The target is an Endonuclease V from the DPANN group of archaea, or possibly one domain of that enzyme. Its binding site spans helices and neighboring loops, where methionine and tyrosine side chains lie among charged residues.

Target sequence: MVRVNLVNPKKLADQHLIAEYDEILMLVAYIKRYPEVDGIPEEYCLGEGHMRFFKNKLDYLKKRHELIKKEMKKRNFQVNKTVDLQGFNEKNKGNWIAKKEDLNLIKKRIITKLRLKPTYYRHYGEYKPVTFFIKLLRD

The starting design is a 75-residue helical minibinder: NEKEEERRLFDLLEKLYDAGEFVVDESNDESFEVLHRTFREFFEAFLEVDDLDLKKKIVEDFFKFVFRLIKKANQ

Folding the sequences together gives this model.
């Protein structure tokens, strides 16, 4: 699922960081194809409504993507794509500030994903235990 | 109504990806990369077509792909 993880990109496992880089690009493409802002969910949510929630938050997505790219460069991952907001309706542009409740929601989801595959995730290319990533998310 | 069914099909496509991600053996990075690349391709195809029947076909084809991954994981 396309997922905007909200948390500081430094706190993400390599695989989640790289996935979000691509998934924000997909979300921007979704908004370009379906630019209508009617019926946008009022709150950040996971699952159904997640992509629709961001339909008026392209400025946030652009800023988020730049932060993701910066962290990917630090980890020596390839970064060759950028969010381009040319040609979008002003109704789709906008910023947003995540609430504490939003951060708590996504952290729980990330921890659940980490625990499903406890030996898979890497930090700067090195495998780390789930407890490493949980501590990182809490910092 | 047609837009509501399109939204439902798109939501199903995302749910199929989540199912695939859950069953992929992530100790094999190649399998996860294949799943993610394949999802991106189907996602982009879904966005490019306007015809609802073609969108249904795209979702059905992605379901078949994910089902194959599930069968592999159960071997």
């Amino acid at each position: 699922m396309v997922r905007v993880n909200l948390v500081n990109p430094k706190k993400l496992a390599d695989q989640h960081l790289i996935a979000e880089y691509d998934e924000i690009l997909m979300l921007v493409a979704y908004i370009k194809r379906y630019p209508e802002v009617d019926g946008i969910p009022e709150e950040y949510c996971l699952g159904e409504g997640h992509m629709r929630f961001f339909k008026n938050k392209l400025d946030y997505l652009k800023k988020r993507h730049e932060l993701i790219k910066k962290e990917m460069k630090k980890r020596n991952f390839q970064v060759n794509k950028t969010v381009d907001l040319q040609g979008f309706n002003e109704k789709n542009k906008g910023n947003w500030i995540a609430k504490k409740e939003d951060l708590n929601l996504i952290k729980k989801r990330i921890i659940t994903k980490l625990r499903l595959k406890p030996t898979y995730y890497r930090h700067y290319g090195e495998y780390k235990p789930v407890t490493f990533f949980i501590k990182l998310l809490r910092d | 109504n047609e837009k509501e069914e399109e939204r439902r099909l798109f939501d199903l496509l995302e749910k199929l990806y989540d199912a695939g991600e859950f069953v992929v053996d992530e100790s094999n990075d190649e399998s996860f990369e294949v799943l993610h690349r394949t999802f991106r391709e189907f996602f982009e195809a879904f966005l490019e077509v306007d015809d609802l029947d073609l969108k249904k076909k795209i979702v059905e084809d992605f379901f078949k792909f994910v089902f194959r991954l599930i069968k592999k994981a159960n071997q």

Binder F10, F39, F43 and L47 cover a largely nonpolar patch formed by target M26, A29, Y30, Y34 and M51, while binder R40 pairs with target D22. The binder stretch from E21 to D29 meets a second region, running from target K113 to R122. All structures and outcomes here come from a structural model, so they are plausible predictions that no measurement has confirmed.

## Variant 1: E14->G, F46->K, L47->F

Together, E14->G, F46->K and L47->F are predicted to impair binding severely. In the starting design, binder E14 in helix 1 rests on target M51, and F46 in helix 2 only grazes target Y34. Binder L47 nestles among target A29, Y30, R33 and Y34, with a backbone hydrogen bond to R33.

The variant cannot be placed reliably on the target. Phenylalanine may fit the leucine's niche poorly, and glycine may destabilize helix 1, but the effects cannot be separated. The starting design remains the running best.

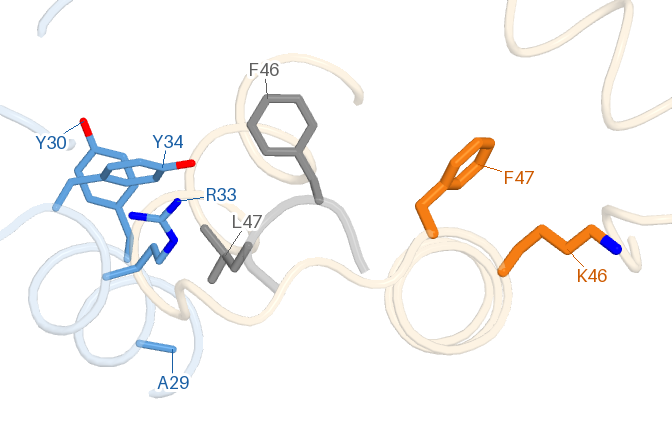
L47->F and F46->K are overlaid on the earlier pose near target A29, Y30, R33 and Y34, with old side chains gray, new ones orange and target residues blue. In every panel, a dashed line is a polar contact in that particular model; the discussion ignores those that don't recur across predictions.

## Variant 2: E6->K, V23->A, R40->A

The variant carrying E6->K, V23->A and R40->A underperforms in silico and is dropped. Binder E6 in helix 1 originally hydrogen-bonds to target Y34, while V23 has no lasting contact. Binder R40 in helix 2 forms a salt bridge with target D22 and lies against M26. Alanine lacks both the charge and the reach for that role, a plausible cost, though the new binding geometry is uncertain.

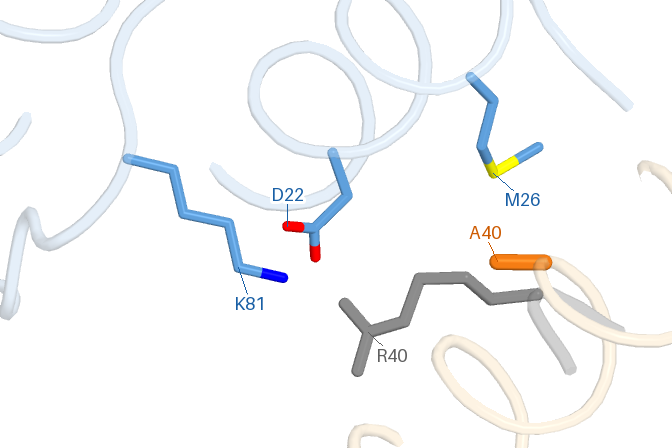
R40->A is shown with target D22, M26 and K81.

## Variant 3: R7->D, F10->Y, L47->W

With R7->D, F10->Y and L47->W, the design is predicted to bind more weakly, so the running best stands. Binder R7 in helix 1 sits against target R52, where an aspartate might seem a better charge match. However, binder F10 lies on target Y30 and M51, and L47 is already closely surrounded. An added hydroxyl and a bulky indole could crowd this patch, but no dependable pose emerges to confirm it.

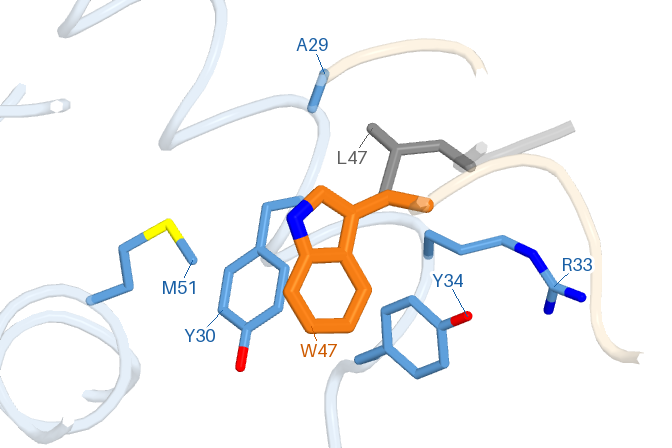
L47->W appears among target A29, Y30, R33, Y34 and M51.

## Variant 4: E6->Y, D25->Y, E26->K

Combining E6->Y, D25->Y and E26->K underperforms badly in silico, and none is kept. In the binder's first connecting loop, E26 lies against target K117 and D25 brushes it. The variant, whose placement is unresolved, removes both negative charges and adds a positive one, which may repel that lysine. It also replaces the glutamate that hydrogen-bonds to target Y34.

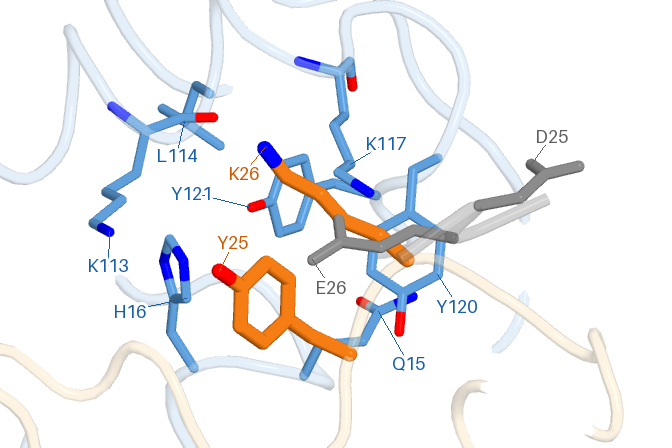
E26->K and D25->Y are overlaid on the earlier pose, with target residues including K113, K117 and Y120.

## Variant 5: Y17->T

Y17->T leaves predicted binding about the same and is not adopted. At this helix 1 position, threonine contacts target M1 as tyrosine does. Binder F39 also gains contact with M1, while binder D18 loses its hydrogen bond to the M1 backbone. The aromatic ring appears dispensable here.

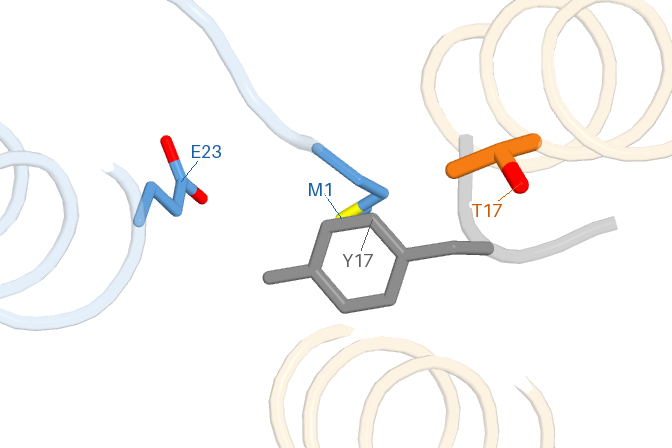
Y17->T is shown beside target M1 and E23.

## Variant 6: D29->E, H36->K

The helix 2 pair D29->E and H36->K is predicted to improve binding, giving a new running best. Binder E29 keeps the aspartate's contact with target Y120 and its salt bridge to R122. Binder H36 skims target A19, D22 and E23, whereas K36 skims Y120. Elsewhere, binder D18 loses its hydrogen bond to target M1.

The longer glutamate may reach its partner more comfortably, but the contacts show no clear cause, and neither substitution can be credited alone.

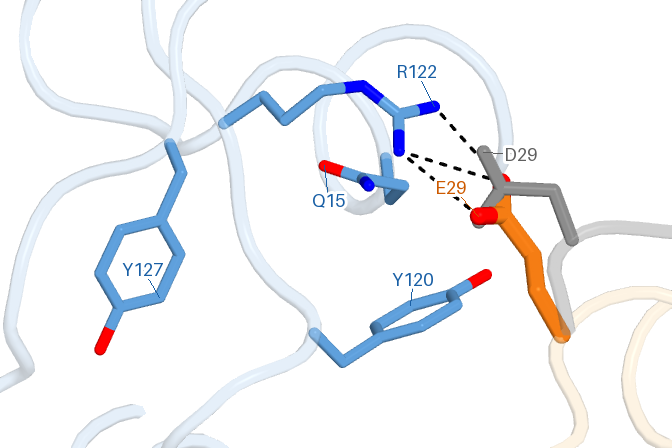
D29->E is shown with target Q15, Y120, R122 and Y127.

## Variant 7: D11->R, D25->E, K55->E

Predicted binding is far weaker with D11->R, D25->E and K55->E, which are discarded. Binder D11 sits near target E48, and binder K55 in helix 3 near target R33, so both charge reversals look attractive on paper. Yet K55 also hydrogen-bonds to target Y34, and binder D25 lies at the edge of target K117. Disturbing either might matter, but without a reliable pose the cause stays open.

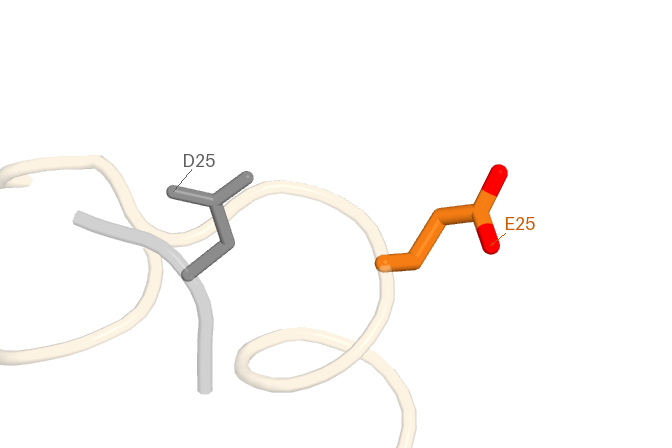
D25->E is overlaid on the earlier pose, with no target residue near enough to draw.

## Variant 8: N1->S, F10->I, F32->Y

The design with N1->S, F10->I and F32->Y outperforms the running best in silico and replaces it. Binder position 1 has no stable contact either way. Binder I10 keeps the contacts with target Y30 and M51, suggesting that a branched aliphatic side chain can serve in place of a ring.

In helix 2, binder F32 touches target K117 and Y120, while Y32 here touches only Y120. Binder E14 also gains a hydrogen bond to the backbone of target V2. Which substitution drives the gain is unknown.

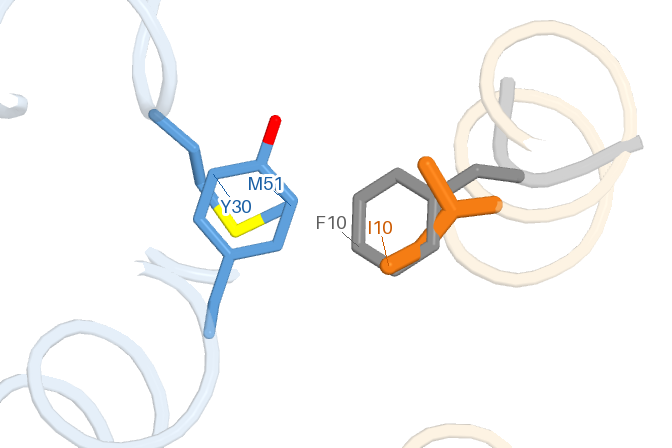
F10->I is shown against target Y30 and M51.

## Variant 9: E6->Q, E29->L, R40->G

E6->Q, E29->L and R40->G are predicted to impair binding greatly and are left behind. In the running best, binder E6 touches target Y34, E29 touches target Y120, and R40 engages target D22 and M26. The variant has no trustworthy pose. Glycine cannot make the D22 salt bridge and tends to loosen helices, making it a likely contributor.

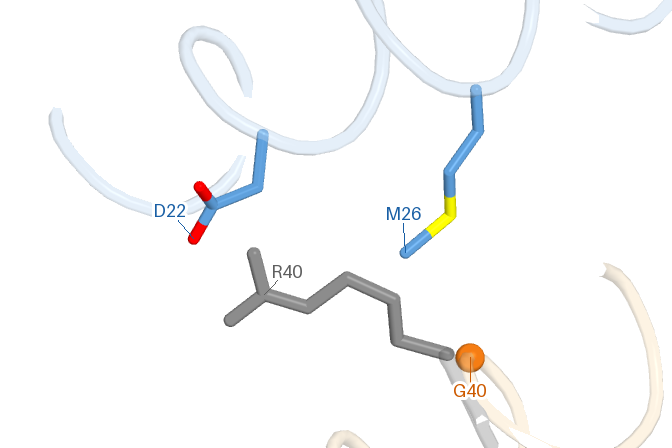
R40->G is shown with target D22 and M26.

## Variant 10: K36->Y, R40->H

K36->Y with R40->H underperforms by a wide margin in silico, leaving the running best unchanged. Binder K36 has only a glancing contact with target Y120, whereas R40 holds the salt bridge to target D22. Histidine is shorter and mostly neutral, so it is probably a poor replacement, and a tyrosine one helical turn away may add crowding. The new contacts cannot be assigned.

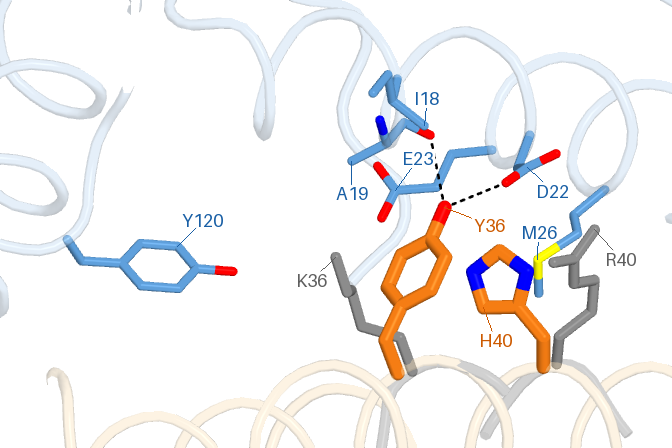
K36->Y and R40->H appear with target residues including A19, D22, M26 and Y120.

## Variant 11: E6->H, K55->Q

After E6->H and K55->Q, the design is predicted to bind more weakly and is set aside. Binder H6 still touches target Y34, and Q55 keeps the hydrogen bond to it while removing a positive charge near target R33. Binder F39 even gains contact with target V2, and binder V49 a backbone hydrogen bond to R33. These contacts do not explain the decline.

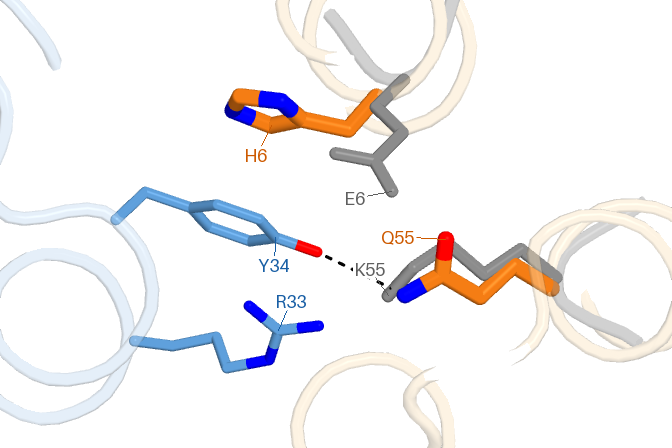
K55->Q and E6->H are shown near target R33 and Y34.

## Variant 12: V34->E

On its own, V34->E is predicted to impair binding sharply and is not retained. Neither side chain at this helix 2 position makes lasting contact with the target, yet the binder docks differently. A charge here may disrupt the binder's own packing and thereby shift its binding face.

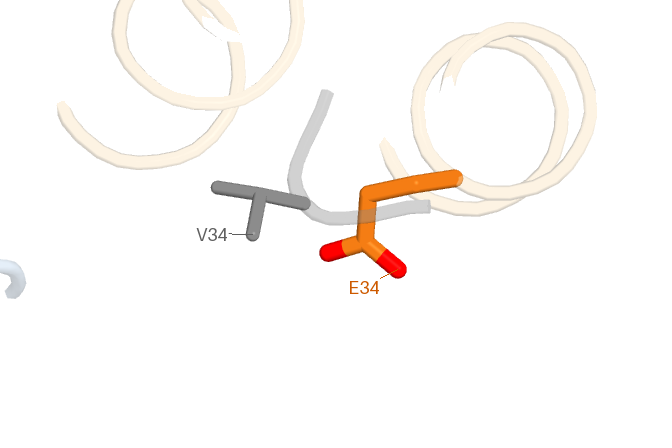
V34->E is shown with the old binder overlaid on the new pose and no target residue close enough to draw.

## Variant 13: F22->Y

F22->Y underperforms heavily in silico, so phenylalanine stays. Near the end of helix 1, binder F22 rests on target L116, and its backbone hydrogen-bonds to target K117. Tyrosine adds just a hydroxyl, yet the complex loses its well-defined arrangement. The position probably lacks room, or a polar partner, for that group.

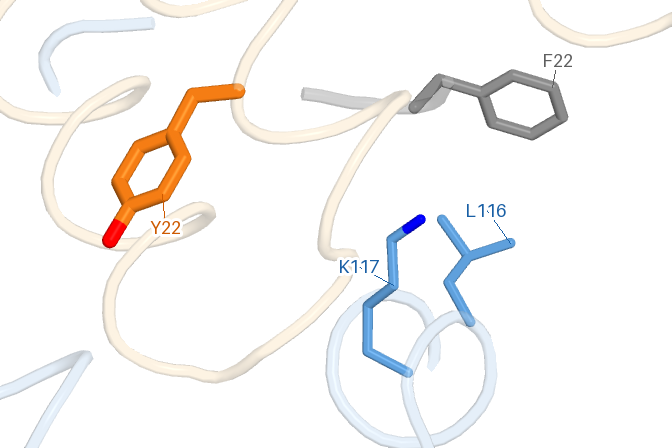
F22->Y is overlaid on the earlier pose beside target L116 and K117.

## Variant 14: D11->G

D11->G performs on a par with the running best in silico and is not carried forward. Glycine removes a helix 1 negative charge near target E48 and makes no stable contact of its own. Either that repulsion is minor, or its relief is offset by a more flexible helix.

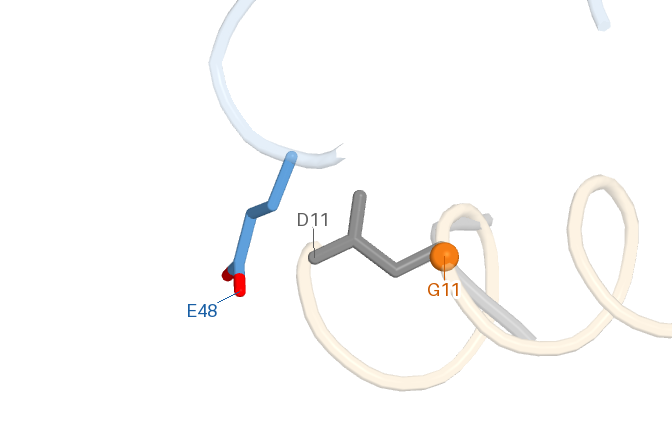
D11->G is shown with target E48.

## Variant 15: E6->K, Y32->Q, L47->D

Much weaker binding is predicted for E6->K, Y32->Q and L47->D, and the variant is dropped. The binder adopts another pose, in which none of these positions holds a contact. Binder position 6 leaves target Y34, position 32 leaves Y120, and position 47 leaves the niche around Y30. Burying aspartate in that largely nonpolar niche would be costly, which may contribute to the move.

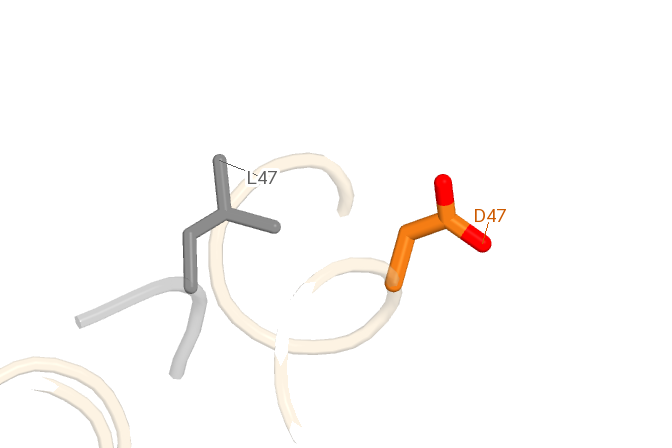
L47->D is shown with the old binder overlaid on the new pose and no target residue within drawing range.

## Variant 16: V24->L

With V24->L, the design is predicted to bind more tightly and becomes the running best. This binder loop residue hydrogen-bonds to target K117 through its backbone both before and after. The gain belongs to leucine, although the contacts do not reveal why. It may help settle the loop against the rest of the binder.

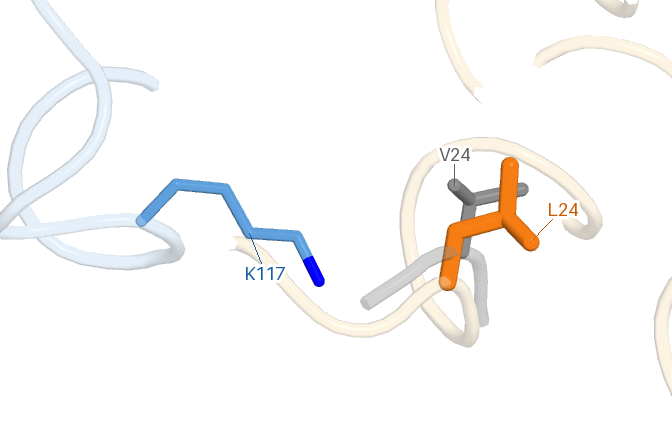
V24->L is shown beside target K117.

## Variant 17: E2->K, E33->S

E2->K and E33->S make little difference to predicted binding and are not kept. Binder position 2 has no lasting target contact in either form. In helix 2, serine gives up the faint contact between binder E33 and target Y120, while binder D11 gains one with target E48. Both substituted positions seem peripheral.

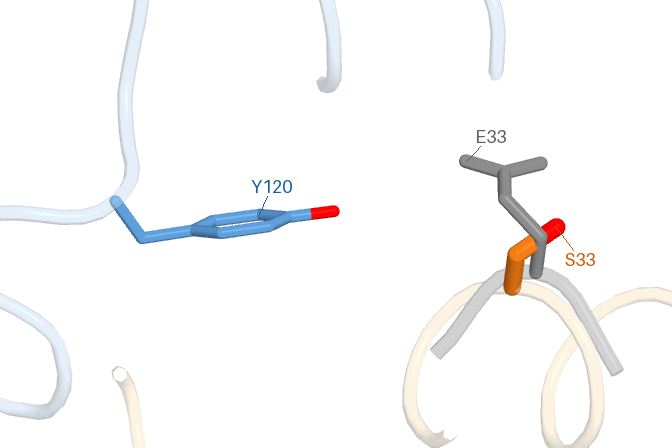
E33->S is shown near target Y120.

## Variant 18: L35->N

L35->N is predicted to impair binding drastically and is rejected. Neither residue at this helix 2 position steadily touches the target, but contacts change elsewhere. Binder E14 loses its hydrogen bond to target V2, and binder F39 leaves target M26. Binder E6 gains contact with target Y34, while binder E21 approaches the like-charged target E23. Leucine probably supports the binder's core in a way that polar asparagine cannot.

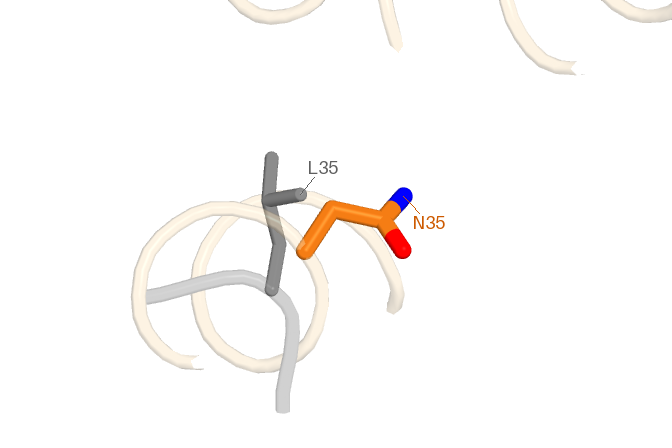
L35->N is shown with no target residue near enough to draw.

## The overall best design

Variant 16 is the overall best and far outperforms the starting design in silico, with a confidently modelled interface. It carries N1->S, F10->I, V24->L, D29->E, F32->Y and H36->K.

Final sequence: SEKEEERRLIDLLEKLYDAGEFVLDESNEESYEVLKRTFREFFEAFLEVDDLDLKKKIVEDFFKFVFRLIKKANQ

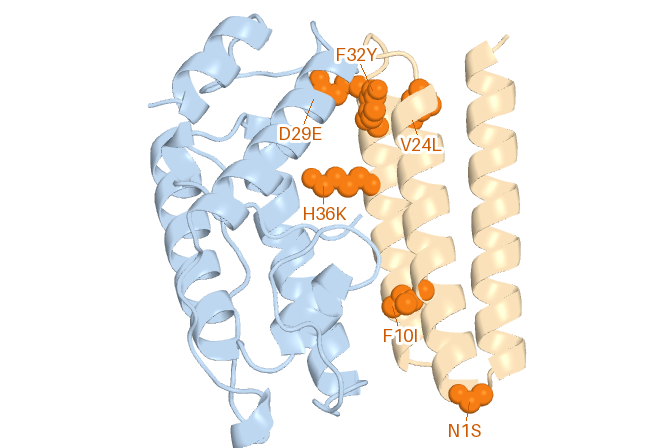
The whole final complex has the target in pale blue and the binder in pale orange, with side chains that differ from the start as orange spheres.

## What this target wants from a binder

The predictions favor nonpolar coverage of target M26, Y30, Y34 and M51, supplied by binder I10, F39, F43 and L47. Beside them, binder R40 pairs with target D22, D50 pairs with target R33, and K55 hydrogen-bonds to target Y34. Every variant replacing R40, L47 or K55 underperforms, as does every one replacing binder E6, though always alongside other substitutions.

In the second region, they favor binder F22 against target L116, and leucine at binder position 24, whose backbone bonds to target K117. Acidic binder residues E21, E26 and E29 complement target K113, K117 and R122, while an aromatic ring at binder position 32 lies on target Y120.

The clearest things to avoid are a hydroxyl on binder F22 and charged or polar replacements for binder V34 and L35, which seem to support the interface indirectly. Nearby like charges are an unreliable guide, since no variant that removes one at binder position 7, 11 or 55 improves predicted binding.